# An antibody against a YCII-related domain, change by change

The target is a YCII-related domain-containing protein from Planomonospora, or possibly one domain of it. The site spans helices, strands and loops, mixing hydrophobic side chains and exposed backbone with lysines and arginines.

Target sequence: MLAYPVSTPQGPPRIWAVILNELVLAGRPCADWWQLYRPRFETSGQVTVLGSGVPGDLIQLGPYDRETADFIRGHLIEHDVPQGAVKIRRWKAKP

The binder is an antibody Fv, which starts as: VH: QVQLVQSGPEVKKPGTSMKISCKASGFTTNDVVVQWVRQARGQRLEWIGWILFNNGATNYAQKFQERVTITRDMSTSTAYMELSSLRSEDTAVYYCAAANLLDPERAYWGQGTLVTVSS VL: DIQMTQSPSSLSASVGDRVTITCRASQSNGRTANWYQQKPGRAPKLLIYADTDLASGVPSRFSGSGSGTDFTLTISSLQPEDFATYYCQQSSIYSSTFGQGTKLEIK

Folding the sequences together gives this model.
């Protein structure tokens, strides 16, 4: 099962992130889907835990080009992640 | 514009319960978490728990697990925190705080509710 | 449970000074820290989340850092309105712990 496309170094700039707060998954069927897929993102080095000022881990997936970010967000929504619970934003490096 | 308005101050006797409301207006989605924090006079902030507005899921600090219930009413955009078996050491200002789950840079706080527990 | 210990517990400084407040977690768990400002009689205000990120509307003179169990808040040029008590917090979906606070007084 393919989780997401991979951009090449010569492609469009990889400056985009898919942002998801894991709290929105609590008690929803999409939580099972996320548990299946999260290790794939982690293994490829694409997961950053951002934290928040309110409880809940904010997950940053990336960096991607825009087309890849759009695909990943669309894929998450297709698997019952609520549309308002996933956004595309500028990717932020963590020190 | 987001605004959190809490219910007014309460005076309670030991052994009773109290329930505070926190009306959250101005959020454009139900993808909101509300947390409750208290502060006794001269003491540190103490986290009580949170509720996820869209599905009602909660989590409580271990200290409060046996005595606290956090609920919400989506039709009035209001969260509630109920603390039972009150003791004098529960005297504190109780705050609600809320944020949209995808906008961690913006957190909103209620004005605080003083609850006094005395004989 | 993780305990958060702030240092110093109080601090006096002049307008224009650089101020650093530290917070130490009792054990490392890979989590970040948040920082709050609280003025007397007011609710806390989020300053920094995820160790380093400024909350909306927070002046750039505030900055944060974190490594392992050690977290810092820095004010690069102290202003009169920065008189307040500052709290660190480590937070997750399971638990949250605040430090005991640092009272900052302006000379």
């Amino acid at each position: 099962m393919l989780a997401y496309p991979v951009s090449t170094p010569q492609g469009p700039p990889r400056i985009w992130a898919v942002i998801l707060n894991e709290l929105v998954l609590a008690g929803r069927p999409c939580a099972d889907w996320w548990q299946l897929y999260r290790p794939r993102f982690e293994t490829s080095g694409q997961v950053t835990v951002l934290g928040s000022g309110v409880p809940g881990d904010l997950i940053q997936l990336g960096p991607y080009d825009r087309e890849t970010a759009d695909f990943i967000r669309g894929h998450l929504i297709e698997h019952d992640v609520p549309q308002g619970a996933v956004k595309i934003r500028r990717w932020k490096a963590k020190p | 514009q987001v605004q959190l308005v809490q219910s007014g101050p309460e005076v309670k006797k030991p052994g009773t319960s109290m329930k505070i409301s926190c009306k959250a207006s101005g959020f454009t989605t139900n993808d909101v978490v509300v947390q409750w924090v208290r502060q006794a006079r001269g003491q540190r902030l103490e986290w009580i728990g949170w509720i996820l507005f869209n599905n009602g899921a909660t989590n409580y600090a271990q200290k409060f697990q046996e005595r606290v219930t956090i609920t919400r009413d989506m039709s009035t955009s209001t969260a509630y925190m109920e603390l039972s078996s009150l003791r004098s050491e529960d005297t504190a200002v109780y705050y609600c705080a809320a944020a949209n789950l995808l906008d961690p840079e913006r957190a909103y706080w209620g004005q605080g509710t003083l609850v006094t527990v005395s004989s | 449970d993780i305990q958060m210990t702030q240092s110093p517990s109080s601090l006096s400084a002049s307008v224009g000074d650089r101020v650093t407040i530290t917070c130490r977690a009792s054990q490392s768990n890979g989590r970040t820290a948040n920082w709050y400002q609280q003025k007397p009689g007011r609710a806390p205000k989020l300053l920094i989340y995820a160790d380093t990120d400024l909350a909306s509307g927070v002046p750039s003179r505030f900055s944060g850092s974190g490594s392992g169990t050690d977290f810092t808040l820095t004010i690069s040029s102290l202003q009169p309105e920065d008189f307040a008590t500052y709290y660190c917090q480590q937070s997750s979906i399971y638990s949250s712990t605040f430090g005991q606070g640092t009272k900052l007084e302006i000379k």

Every structure and binding outcome here comes from computation, not measurement. Numbering is sequential along each chain, not an antibody scheme. Binder residues are marked heavy or light; all others belong to the target.

## The binding loops and their footholds

The first mutant is heavy p.Asp31Gly/heavy p.Leu101Tyr/light p.Asn34His. Heavy Asp31 grazes target Gly84 and Ala85. Heavy Leu101 rests against Asn21, Leu23 and Val24, its backbone hydrogen-bonding to Asn21, while light Asn34 bonds to the Ser52 backbone.

The prediction classes this mutant as affinity-reducing. No reliable bound structure emerges, so crowding by the new rings is only a guess.

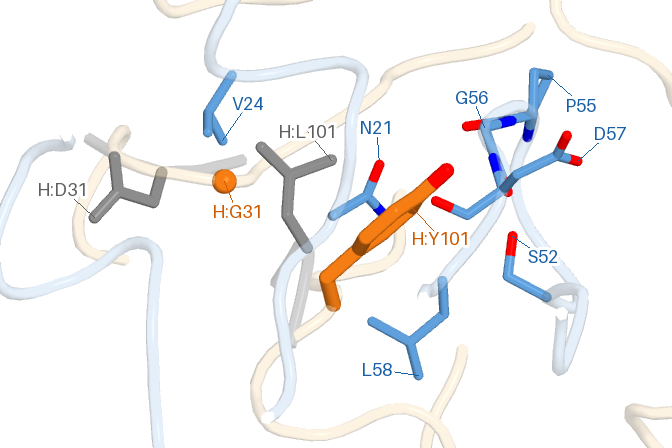
Heavy p.Leu101Tyr/p.Asp31Gly overlaid on the earlier pose near target Asn21, Val24 and Ser52, with old side chains gray, new ones orange and target residues blue. Here and below, any dashes link polar atoms that lie close in one sampled model; a bond that most other predictions lack is treated as absent in the text.

Next is heavy p.Leu52Ile/heavy p.Asn55Ile/light p.Thr52Ser. Heavy Leu52 leans on target Leu23, heavy Asn55 hydrogen-bonds to the Ala26 backbone, and light Thr52 skims Pro95.

This mutant's predicted engagement with the target fades. Its placement is too uncertain for contacts to explain why.

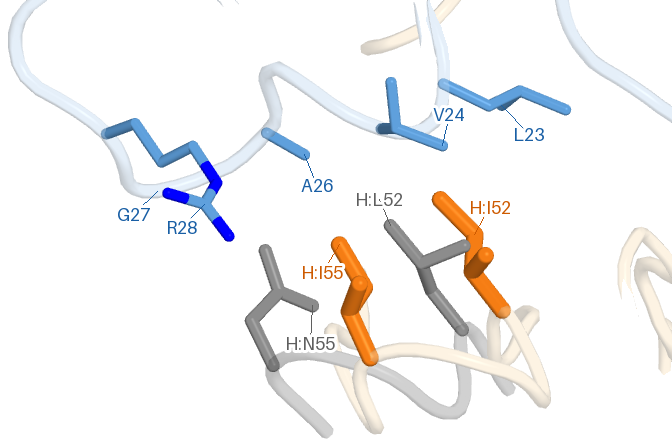
Heavy p.Leu52Ile/p.Asn55Ile beside target Leu23, Ala26 and Arg28.

In heavy p.Asp31Lys/light p.Asp53Pro/light p.Ile93Val, the marginal heavy Asp31 changes along with light Asp53, which forms a salt bridge to target Lys92, and light Ile93, which contacts Leu23 and Gly56.

The computed result is a regression from the starting design, with no dependable pose. Removing acids and adding a lysine may suit this basic surface poorly.

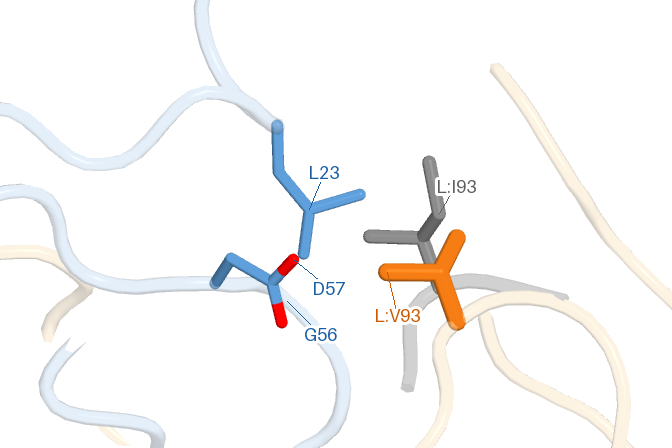
Light p.Ile93Val overlaid on the earlier pose, near target Leu23, Gly56 and Asp57.

Heavy p.Asp31Trp/p.Trp50Ile/p.Leu102Val alters the same aspartate and two hydrophobic residues. Heavy Trp50 covers target Leu23 and Pro55. Heavy Leu102 lies against Ile19, Leu20 and Ala85 through Lys87, with a backbone hydrogen bond to Arg89.

Modelled binding drops, and the starting design stays. The mutant cannot be placed reliably, though the smaller side chains at heavy 50 and 102 may leave gaps.

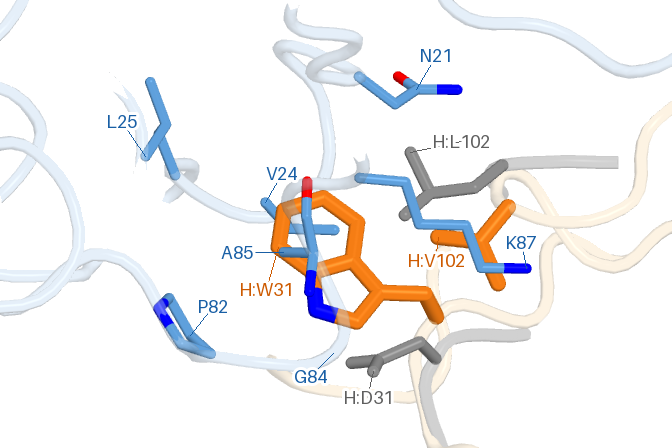
Heavy p.Leu102Val/p.Asp31Trp overlaid on the earlier pose, near target Val24, Ala85 and Lys87.

Then comes heavy p.Asp103Tyr/heavy p.Pro104His/light p.Asn34Ser. Heavy Asp103 pairs with the charges of target Lys87 and Arg89, heavy Pro104 touches Ser52 and Leu58, and light Asn34 holds the Ser52 backbone.

Compared with the best design so far, this binder shows about the same predicted affinity and is not kept. Heavy Tyr103 only brushes Arg89, heavy His104 meets Leu58, and light Ser34 hydrogen-bonds to Ser52. Heavy Leu102 loses some packing, but gains such as a salt bridge from light Arg31 to Glu22 may compensate.

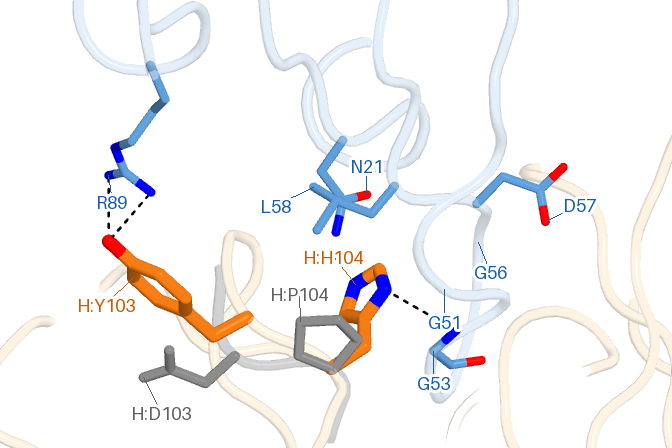
Heavy p.Pro104His/p.Asp103Tyr near target Leu58 and Arg89, with the old binder overlaid on the new pose.

## The Val54 loop and the basic strand

Heavy p.Gln35Trp/heavy p.Asn55Ile/light p.Gly30Pro spans both chains. Heavy Gln35 sits against target Pro55, heavy Asn55 bonds to the Ala26 backbone, and light Gly30 has no lasting contact.

This mutant is classed as affinity-enhancing in the prediction, and all three changes carry forward. Heavy Trp35 covers both Val54 and Pro55, heavy Ile55 rests on Ala26, and the light Pro30 backbone hydrogen-bonds to Lys94. Nearby packing shifts, and heavy Asp31 gains a salt bridge to Arg28.

A broad aromatic ring plausibly suits the hydrophobic loop, but its contribution is not isolated. Heavy Ile55 also appears in an earlier losing mutant, so a group's result need not describe each member.

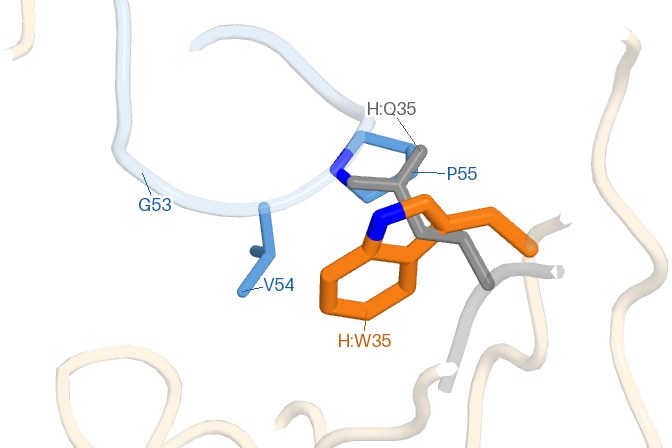
Heavy p.Gln35Trp beside target Gly53, Val54 and Pro55.

The next pair is heavy p.Leu102Glu/light p.Thr52Asp. Heavy Leu102 now lies against target Gly84 and Ala85, and light Thr52 hydrogen-bonds to Lys92.

Predicted engagement intensifies greatly, and both changes stay. Heavy Glu102 keeps that packing and makes a backbone hydrogen bond to Lys87. Light Asp52 forms a salt bridge with Lys92, as heavy Glu105 now does with Arg89. Extra negative charge probably complements this basic stretch, though neither change can claim the gain alone.

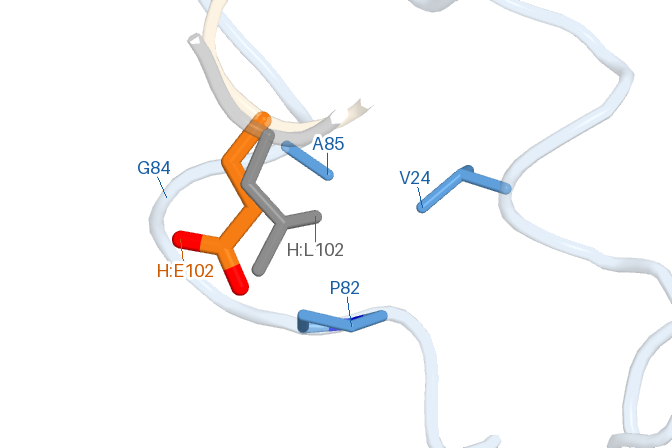
Heavy p.Leu102Glu near target Val24, Pro82, Gly84 and Ala85.

Heavy p.Pro104Ile/heavy p.Glu105Asp/light p.Asp51Gly follows. Heavy Pro104 currently touches target Val54, while heavy Glu105 and light Asp51 form salt bridges with Arg89 and Lys94, respectively.

The computed result is an improvement on the best design so far, and the set is adopted. Heavy Ile104 fits against Leu58 and Arg89, while heavy Asp105 and light Gly51 make no persistent contact. Light Tyr49 gains a hydrogen bond to Arg89, light Ala50 meets Leu50, and light Ser67 reaches Pro95. The closer fit appears to outweigh the lost salt bridges, which often contribute little when exposed to water.

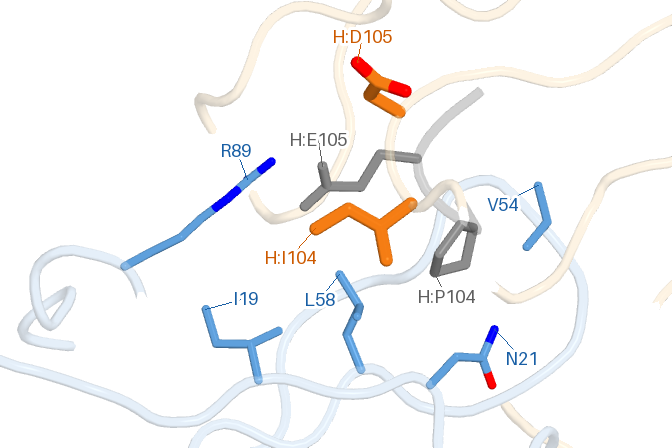
Heavy p.Pro104Ile/p.Glu105Asp near target Val54, Leu58 and Arg89.

## Around Ser52, Arg28 and Leu23

In heavy p.Ala57Lys/heavy p.Asn100Asp/light p.Ser91Thr, only light Ser91 starts with a consistent contact, a hydrogen bond to the target's Ser52 backbone.

Modelled binding stays roughly level, and the changes are dropped. The new heavy residues remain unengaged, and light Thr91 merely skims Ser52, Val54 and Asp57. The serine's bond seems dispensable here.

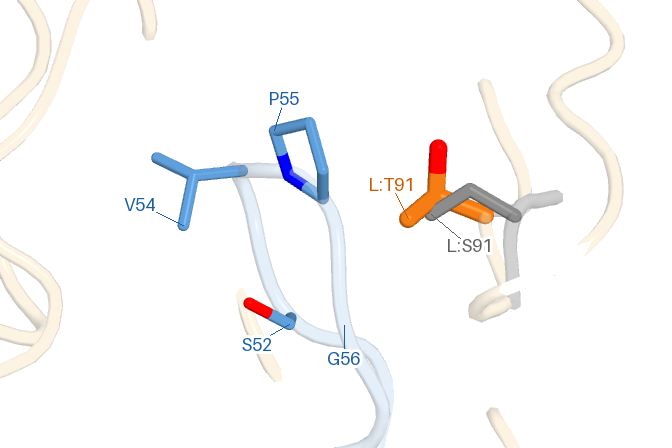
Light p.Ser91Thr beside target Ser52, Val54, Pro55 and Gly56.

Heavy p.Asp31Arg/light p.Asp52Pro/light p.Ser91Ala changes that serine again, together with heavy Asp31 and light Asp52, the salt-bridge partners of target Arg28 and Lys92.

Against the best design so far, this binder shows a large loss of predicted affinity. Heavy Arg31 touches Pro82 but brings positive charge close to Arg28. Light Pro52 only grazes Pro95, light Ala91 hardly reaches Gly56 and Asp57, and light Tyr49 loses its bond to Arg89. Repulsion and the lost pairing with Lys92 are plausible causes.

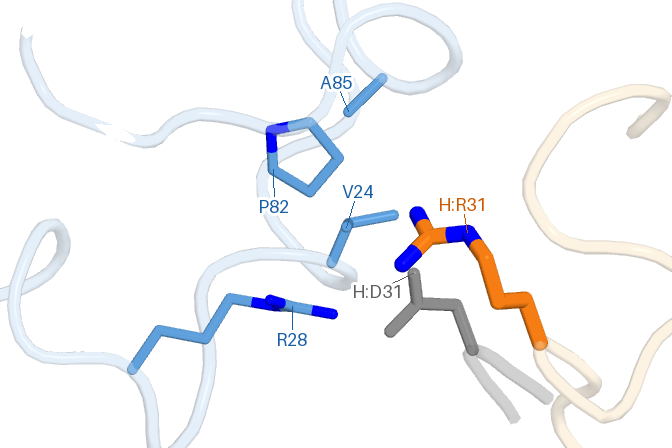
Heavy p.Asp31Arg near target Arg28 and Pro82.

Heavy p.Leu52Tyr/light p.Ile93Leu replaces a leucine resting on target Leu23 and an isoleucine lying against Gly56 and Asp57.

The predicted classification is affinity-neutral, so neither is kept. Heavy Tyr52 contacts Leu23 and Ala26 and hydrogen-bonds to the Val24 backbone, while the light Leu93 backbone bonds to Asp57. Packing lost elsewhere, at Gly27 and Val49, may cancel these gains.

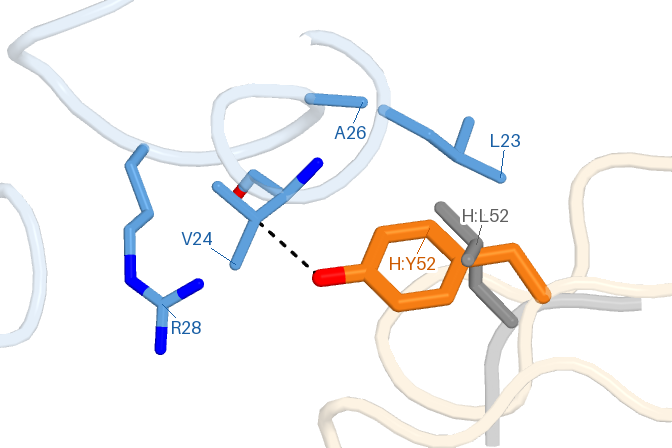
Heavy p.Leu52Tyr beside target Leu23, Val24 and Ala26.

## The Leu50 and Leu58 strands and their surroundings

Next comes heavy p.Asp31Pro/light p.Ala50Val. Heavy Asp31 pairs with target Arg28, and light Ala50 sits against Leu50 with a backbone-to-backbone hydrogen bond to Gly51.

Expected engagement fades sharply. Heavy Pro31 has no stable contact. Light Val50 touches Leu50 and Lys92 but lacks the Gly51 bond, and light-chain packing at Val49 and Leu58 disappears. The branched valine may push the backbones apart, and proline may distort its own loop.

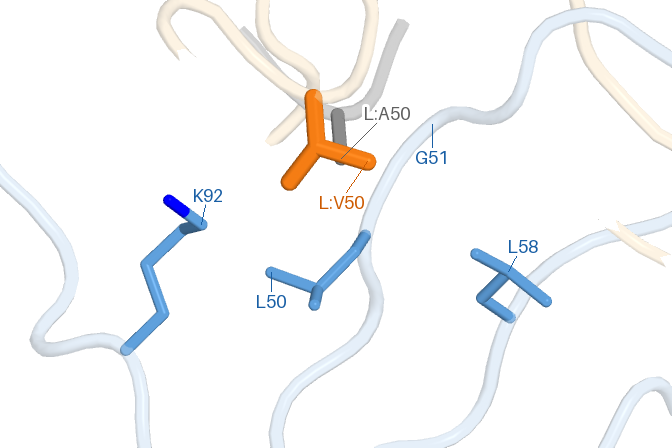
Light p.Ala50Val among target Leu50, Gly51, Leu58 and Lys92.

Heavy p.Asp31Ala/heavy p.Arg106Lys/light p.Ser92Phe also replaces the partner of target Arg28. Heavy Arg106 and light Ser92 have only glancing contacts, with Val54 and Asp57 respectively.

The computed result is essentially no change from the best design so far, which stands. Heavy Ala31 brushes Val24, and the other two positions remain peripheral. The Arg28 salt bridge thus looks expendable, suggesting that its loss alone does not explain the two steep declines.

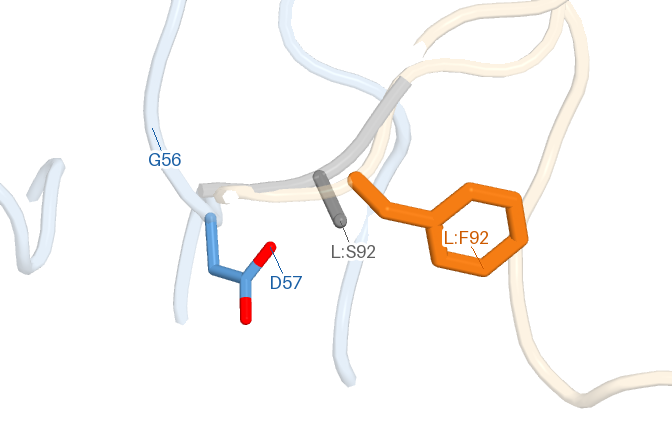
Light p.Ser92Phe beside target Gly56 and Asp57.

Heavy p.Glu102Leu/p.Ile104Glu moves an acid along the third heavy loop. Heavy Glu102 contacts target Gly84 and Ala85, its backbone bonding to Lys87, and heavy Ile104 lies against Leu58 and Arg89.

Predicted binding drops steeply. Heavy Leu102 retains that position's contacts and adds Val24. Heavy Glu104 touches Leu58, forms a salt bridge with Lys87 and bonds backbone-to-backbone with Gly53. However, light Tyr36, light Tyr49 and light Ser91 lose their hydrogen bonds to Gly53, Arg89 and Ser52. An acid in this partly hydrophobic spot may be costly to bury and may unsettle the light chain, although undoing the change at heavy 102 could also matter.

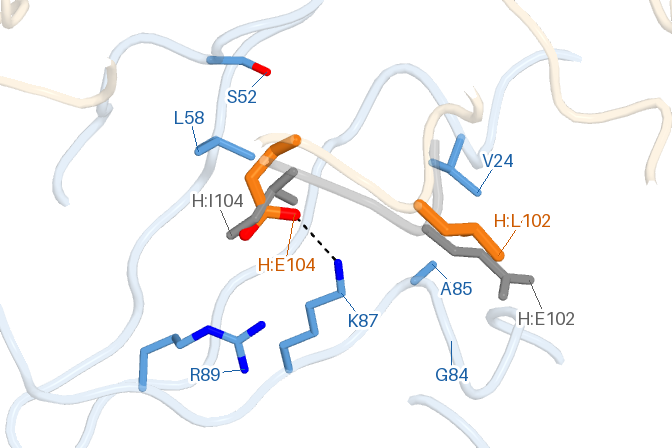
Heavy p.Glu102Leu/p.Ile104Glu near target Leu58, Ala85, Lys87 and Arg89.

In heavy p.Trp35Glu/light p.Ala50Phe/light p.Asp53Ile, the outgoing tryptophan covers target Val54 and Pro55, the alanine meets Leu50 and Gly51, and the aspartate pairs with Lys92.

Relative to the best design so far, this binder shows a large loss of computed affinity. No trustworthy pose remains to explain it, but charge against a hydrophobic loop, bulk beside a strand and a missing acid could each contribute.

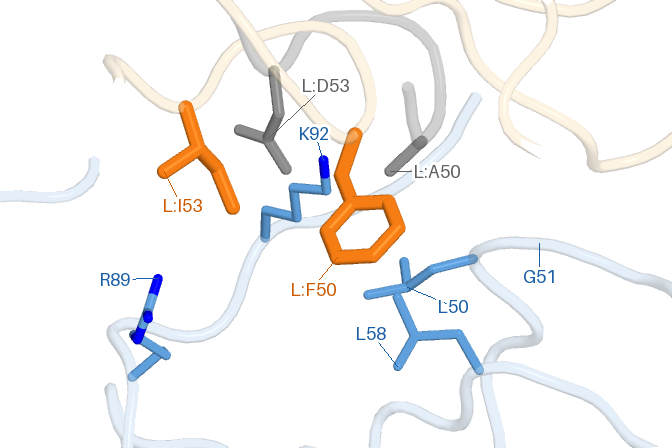
Light p.Ala50Phe/p.Asp53Ile near target Leu50, Gly51 and Lys92.

## The whole interface

The best design overall combines heavy p.Gln35Trp/p.Asn55Ile/p.Leu102Glu/p.Pro104Ile/p.Glu105Asp with light p.Gly30Pro/p.Asp51Gly/p.Thr52Asp. It is predicted to bind far better than the start, with a confidently modelled interface.

Its sequence: VH: QVQLVQSGPEVKKPGTSMKISCKASGFTTNDVVVWWVRQARGQRLEWIGWILFNIGATNYAQKFQERVTITRDMSTSTAYMELSSLRSEDTAVYYCAAANLEDIDRAYWGQGTLVTVSS VL: DIQMTQSPSSLSASVGDRVTITCRASQSNPRTANWYQQKPGRAPKLLIYAGDDLASGVPSRFSGSGSGTDFTLTISSLQPEDFATYYCQQSSIYSSTFGQGTKLEIK

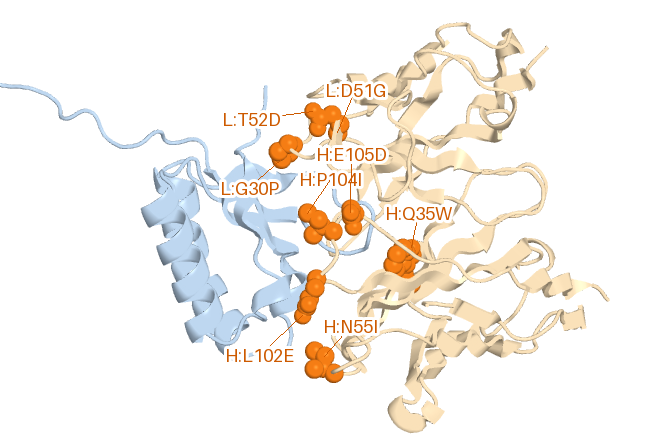
The final complex, with the target pale blue, the binder pale orange and side chains that differ from the start as orange spheres.

Because the changes come in groups, preferences at single positions are inferences. The predictions favor hydrophobic cover for target Leu23, Val54, Pro55 and Leu58, supplied by tryptophans at heavy 35 and 50, leucines at heavy 52 and 101, and isoleucine at heavy 104. They favor acids along the basic stretch, at heavy 102 near Lys87 and at light 52 and 53 facing Lys92. They also favor a close approach to the target backbone from Gly51 to Gly53, with a small residue at light 50 and hydrogen-bonding side chains at light 32, 34 and 36.

The predictions disfavor mutants with positive charge at heavy 31, acids at heavy 35 or 104, bulk at light 50, or proline in place of the acids facing Lys92. Across this site, a new contact appears worthwhile only if it outweighs the contacts it disturbs.